Fitting a helical binder to a nuclear transport factor 2 family protein

How does a binder grip a surface where small alanines and other nonpolar side chains lie among charged ones? Burying nonpolar groups can pay, but only if the shapes match and nearby charges keep water or a partner. That is the problem posed by this nuclear transport factor 2 family protein from Rhodanobacteraceae, shown here as what may be a single domain.

Target: MMALTVATWHEIVRTRDARRLVDLLAEDVVFHSPVVHTPQRGKAITTQYLAAALHVLGNDTFRYLREICGDRDAVLEFQLELDGIEVNGVDMMRWDGEGRITEFKVMLRPLKAVNLVHAKMGEMLQASRHVAGTPEAEAAYRSTASDGKGQPA

The starting binder has 67 residues in three helices: SEEEREKERKDKLDKFNIALIEIAPLFQKYKKGEVDKDELKALIAKKASEYFTKEEFFELQEEVKNQ

Predicted complex (target, then binder):
Amino acid sequence: MMALTVATWHEIVRTRDARRLVDLLAEDVVFHSPVVHTPQRGKAITTQYLAAALHVLGNDTFRYLREICGDRDAVLEFQLELDGIEVNGVDMMRWDGEGRITEFKVMLRPLKAVNLVHAKMGEMLQASRHVAGTPEAEAAYRSTASDGKGQPA
Amino acid sequence: SEEEREKERKDKLDKFNIALIEIAPLFQKYKKGEVDKDELKALIAKKASEYFTKEEFFELQEEVKNQ
């Protein structure tokens, strides 16, 4: 029987709905990137990394290969093809008694895949920060007439 | 309560950053000439309205710029 945390993670991956990460991650979650030496601490930065990863790695070739689940942790091996390069890796997670993820670690192989994913992640994260400061974003939001709704009519 | 308000504010900021990440590929298409400026504005406006009011968007945008 699969833990609810792992089932929720699979649903997020399947739907690519990163908004659900806000409820799945603990406030003090620690993220271990496959590239950056220093662990990243906190829900805000972890959410950004995982949201970007869902878009960078989310394509029709993505599949989980094997899953090893304990009471409060899991290792999920995955594989995909990205720009003609085979990417193989593991998502490792731990969660607390309320099912919120407290540690998330990603490892990748081979070296070409590490470098490719690093470049695409960097491009996406940098691009997202530029969007926030662009006149196009400001102009777009000024043109909306809506007050108080999460969905357009 | 004050704790609930602070949590809501943090959650909204996290969702705002997710929205920026989801818009980033559209911005890249615009830079390549694959969508025009009006299409980009409409898509950004649609995505922002899924999460926020106009006032919330500008407040959160200022917070993100100042990080």

All structures and outcomes here are model predictions, untested by experiment. Each step makes one or more swaps in the binder and is compared with the parent sequence, the best design so far.

Step 1. In what direction, if any, would Lys10→His move binding? Prediction: downward. Lys10, in the first helix, only grazes target Glu27. With histidine the model cannot place the binder confidently, so the cause is uncertain. Lysine stays.

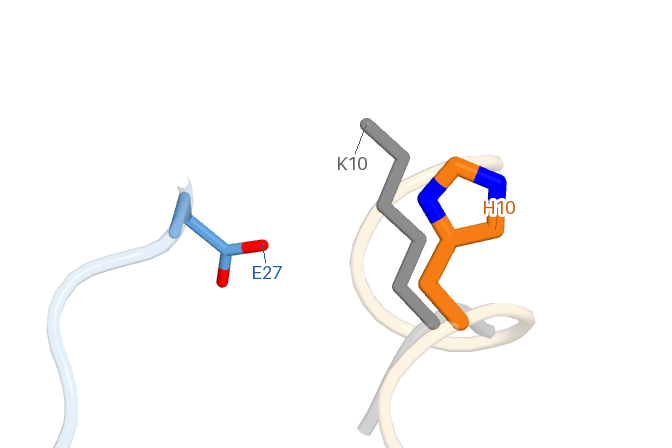
Lys10→His near target Glu27, with the old side chain gray, the new one orange and target residues blue. Here and below, any dashes link polar atoms that lie close in one sampled model; the text follows the consensus of the predictions, so the two can differ.

Step 2. Is Pro25→Gln likely to make the binder stickier? Prediction: yes, likely stickier. Proline, in the first helix, rests on target Met124. Glutamine keeps that contact and also packs against and hydrogen-bonds to target His55. The added reach may help, as may removing a proline, which tends to disrupt helices. Gln25 joins the parent sequence.

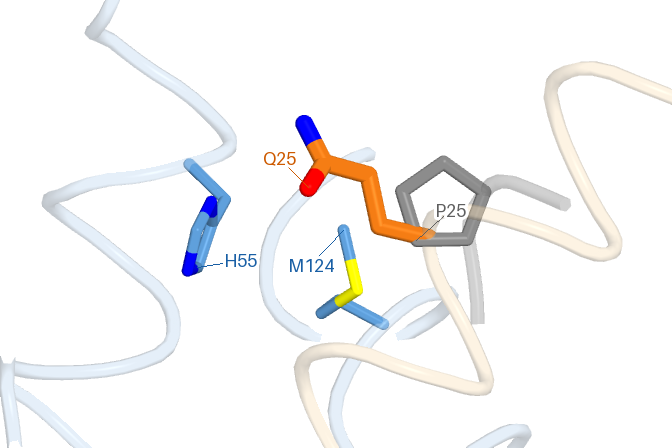
Pro25→Gln with target His55 and Met124.

Step 3. Does the Leu20→Phe variant bind more tightly than the parent sequence? Prediction: no, binding is much weaker. Leucine, in the first helix, lies against target Val131 and Ala132. Phenylalanine touches both and adds target Ala137, so the contacts do not explain the drop; the rigid ring may fit poorly. Leucine stays.

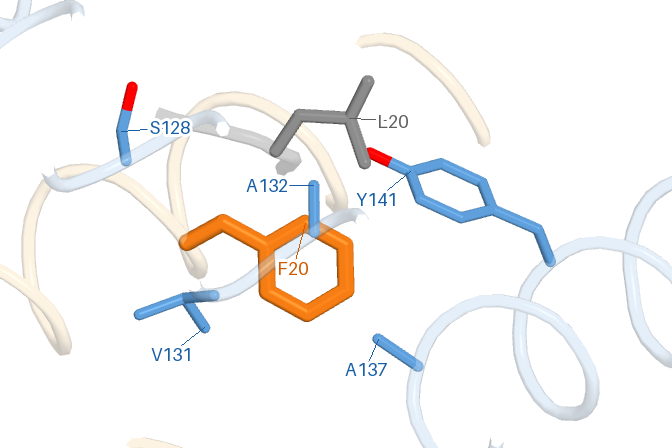
Leu20→Phe with target Val131, Ala132 and Ala137.

Step 4. Does Asp11→Glu compromise recognition of the target? Prediction: yes, severely. Aspartate, in the first helix, packs on target Val22 and forms a salt bridge with target Lys43, despite the nearby target acids Asp23 and Glu27. Glutamate holds no lasting contact. The charge is the same, so its extra length probably spoils the fit. Aspartate stays.

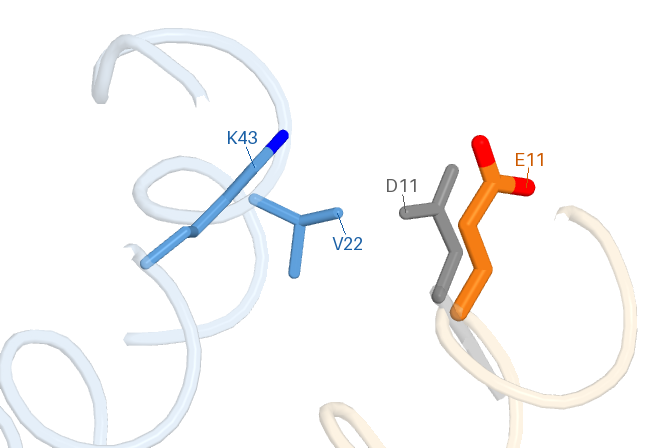
Asp11→Glu with target Val22 and Lys43.

Step 5. Should Asp14→Tyr + Lys15→Leu + Asn17→Leu bind worse than the parent sequence? Prediction: no, it should bind better. All three sit in the first helix. Asp14 touches only target Ala44, whereas tyrosine also covers target Val22, Lys43 and Glu27, hydrogen-bonding to the last. Position 15 keeps target Val22 and adds Arg19; position 17 keeps target Gln48 and adds Ala44. Broader nonpolar packing plausibly outweighs the loss of binder Asp11's salt bridge, though no single swap can take the credit. All three carry forward.

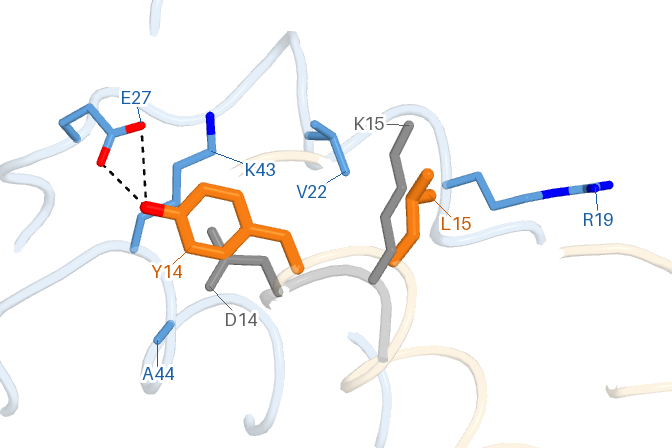
Asp14→Tyr and Lys15→Leu with target Arg19, Val22, Glu27, Lys43 and Ala44.

Step 6. Which way, if any, would Lys41→Leu move binding? Prediction: neither way; it stays about level. Lysine, in the second helix, touches target Ala140, and leucine also reaches target Glu136. A nonpolar group beside an acid may have little to gain. Lysine stays.

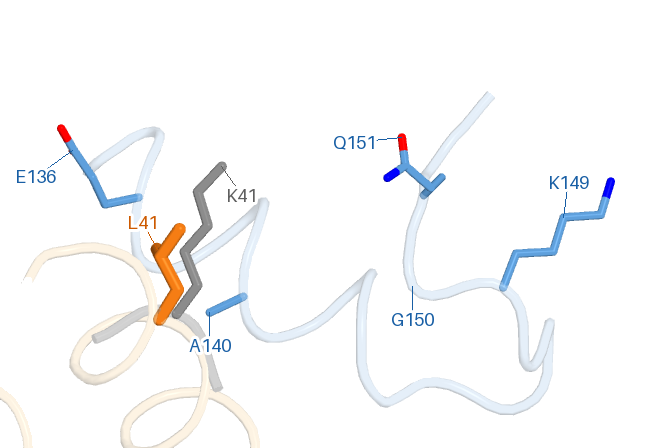
Lys41→Leu with target Glu136 and Ala140.

Step 7. Is Gln61→Leu likely to make the binder stickier? Prediction: no, likely unchanged. Glutamine, in the third helix, hydrogen-bonds to the backbone of target Ala132, while leucine packs against that residue instead. As other contacts come and go nearby, the exchange appears roughly even. Glutamine stays.

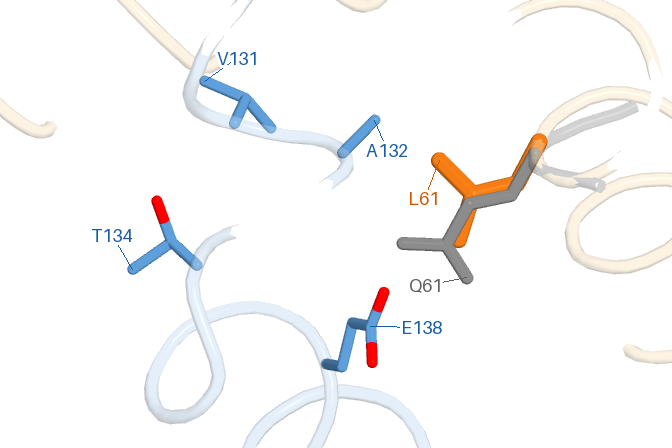
Gln61→Leu with target Val131, Ala132 and Glu138.

Step 8. Does Ile21→Trp + Ile44→Leu + Ala48→Tyr bind more tightly than the parent sequence? Prediction: no, binding is much weaker. Ile21, in the first helix, nestles among target Ala51, Ala52, Met124 and Ser128. In the second helix, Ile44 meets target Ala140 and Ala48 meets target Tyr141. The variant has no reliably modelled placement. Two new rings could crowd the interface, but the blame cannot be assigned. None is kept.

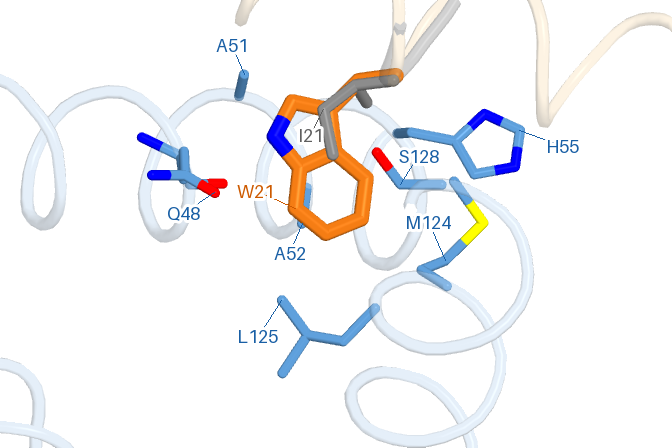
Ile21→Trp with target Ala51, Ala52, Met124 and Ser128.

Step 9. Does Ile21→Leu compromise recognition? Prediction: yes, it does. Leucine retains all of isoleucine's partners and adds target Gln48, so the contacts offer no clear explanation. The two side chains are isomers, which suggests that the position of the branch matters here. Isoleucine stays.

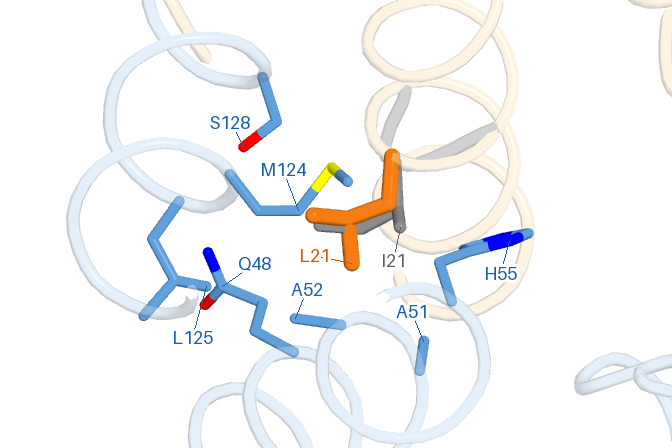
Ile21→Leu with target Gln48, Ala51, Ala52, Met124 and Ser128.

Step 10. Should Ile18→Thr bind worse than the parent sequence? Prediction: yes, worse. Isoleucine, in the first helix, spans target Ala18 and Thr47, but threonine reaches only the alanine. The shorter, more polar side chain probably leaves this patch underfilled. Isoleucine stays.

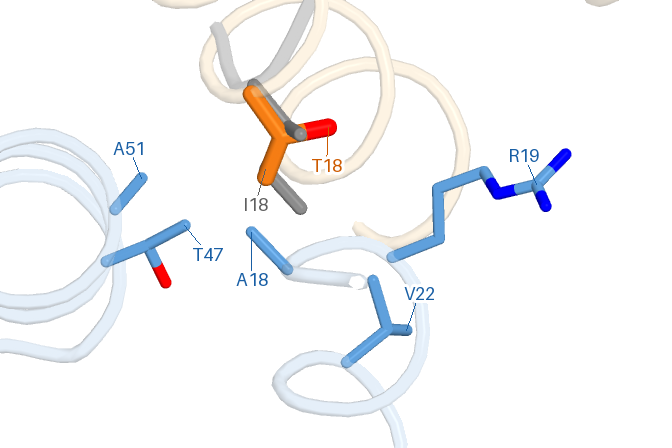
Ile18→Thr with target Ala18 and Thr47.

Step 11. In what direction would Leu20→Tyr + Ala24→Val + Gln25→Asp move binding? Prediction: sharply downward. Along the first helix, tyrosine keeps target Val131 but loses Ala132. Valine adds target Met124 to alanine's partners, Ala127 and Ser128. Aspartate touches target His55 and Met124 but lacks glutamine's hydrogen bond to the histidine. A ring at position 20 is suspect after step 3, though any of these swaps could contribute. None is kept.

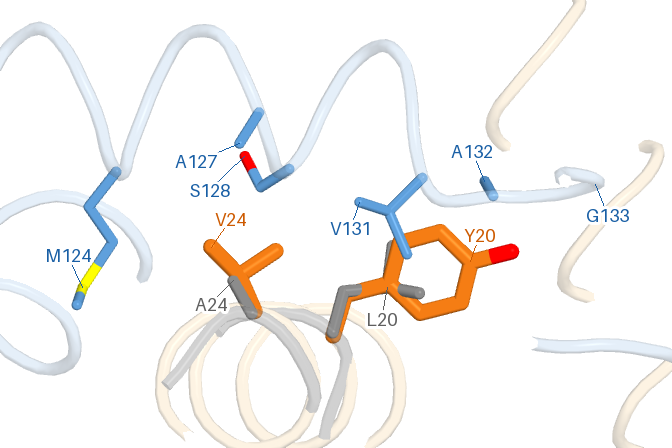
Leu20→Tyr and Ala24→Val with target Met124, Ala127, Ser128, Val131 and Ala132.

Step 12. Is Ala19→Leu likely to make the binder stickier? Prediction: yes, likely stickier. Neither side chain at this first-helix position keeps a contact with the target. Elsewhere, binder Phe27 gains packing on target Glu136, binder Gln61 packs on target Ala132, and binder Glu50 gains a backbone hydrogen bond with target Arg19. The effect seems indirect, perhaps through how the binder's helices sit together. Leu19 joins the parent sequence.

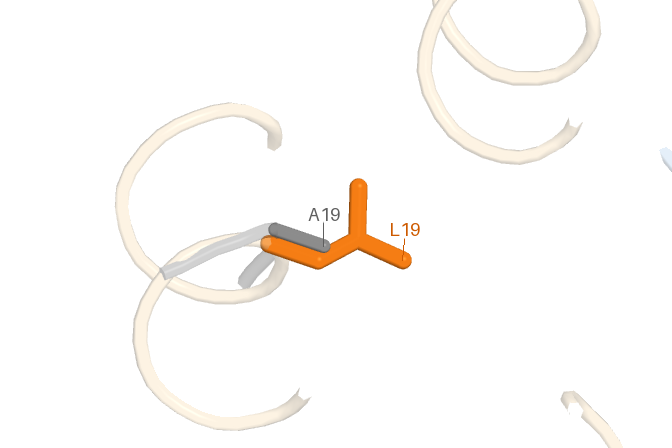
Ala19→Leu, with no target residue close enough to draw.

Step 13. Does the Tyr14→Val variant bind more tightly than the parent sequence? Prediction: no, binding is essentially unchanged. Valine keeps target Val22 and Ala44 and adds Thr47, but gives up Lys43 and the hydrogen bond to Glu27. Binder Asp11 regains its salt bridge with target Lys43, which may compensate. The ring appears dispensable, but tyrosine stays.

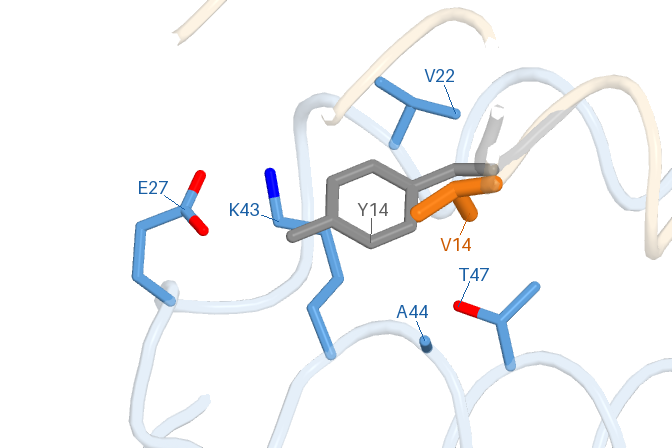
Tyr14→Val with target Val22, Glu27, Lys43, Ala44 and Thr47.

Step 14. Does Ala45→Val compromise recognition? Prediction: no, recognition is about the same. Alanine, in the second helix, touches target Thr144, and valine extends to target Ala140 and Tyr141. Valine's poorer suitability for helices might offset the extra packing. Alanine stays.

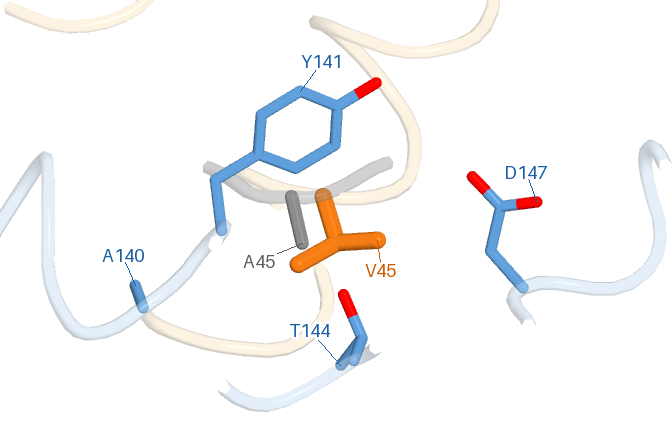
Ala45→Val with target Ala140, Tyr141 and Thr144.

Step 15. Should Lys37→Arg bind worse than the parent sequence? Prediction: no, about the same. Lysine, in the second helix, has no persistent target partner, whereas arginine forms a salt bridge with target Glu136. Such a pair may earn little if water competes for both charges. Lysine stays.

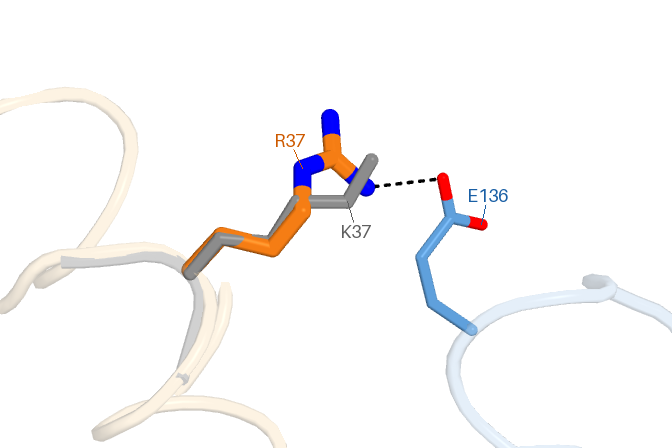
Lys37→Arg with target Glu136.

Step 16. Which way would Lys10→Tyr + Gln28→Val + Phe57→Ala move binding? Prediction: downward. Tyrosine loses lysine's slight touch on target Glu27. Position 28, in the first helix, shifts from target Met124 to Glu123, and binder Ile21 also loses Met124. In the third helix, Ala57 still meets target Tyr141, but with far less surface than phenylalanine offers. Thinner packing may be responsible, though the swaps cannot be separated. None is kept.

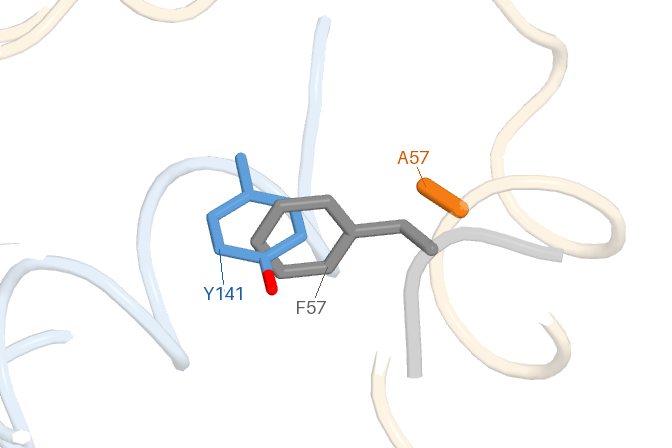
Phe57→Ala with target Tyr141.

The best design comes from step 12 and is predicted to bind far better than the start, with a confidently modelled interface. It carries Asp14→Tyr + Lys15→Leu + Asn17→Leu + Ala19→Leu + Pro25→Gln.

Final sequence: SEEEREKERKDKLYLFLILLIEIAQLFQKYKKGEVDKDELKALIAKKASEYFTKEEFFELQEEVKNQ

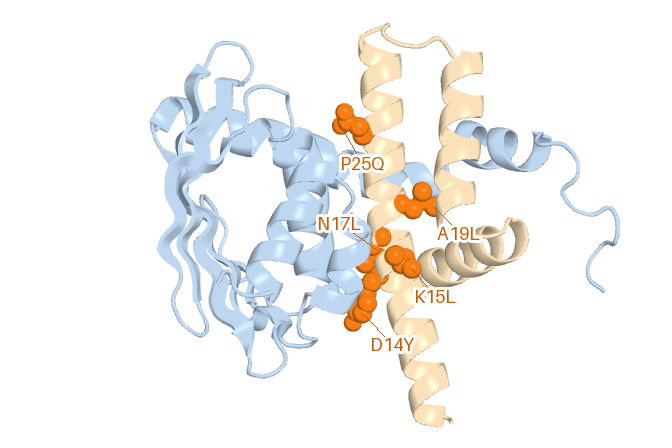
The final complex, with the target pale blue, the binder pale orange and side chains changed from the start as orange spheres.

What does this target want from a binder? The predictions favor a first helix with closely fitted nonpolar side chains: Ile18 on target Ala18 and Thr47, Leu20 on target Ala132, and Ile21 between target Ala51, Ala52, Met124 and Ser128. They favor, as a group, leucines at 15 and 17 with tyrosine or valine at 14. They also favor the short acid Asp11, glutamine at 25 beside target His55, and leucine at 19, away from direct contact. The other helices rest on the target around Ala140 and Tyr141, where the swaps tried at binder positions 37, 41, 45 and 61 bring no predicted gain.

The predictions argue against rings at 20, leucine at 21, threonine at 18, glutamate at 11 and, less certainly, replacing Lys10. On this surface they seem to reward a matching shape more than an added contact.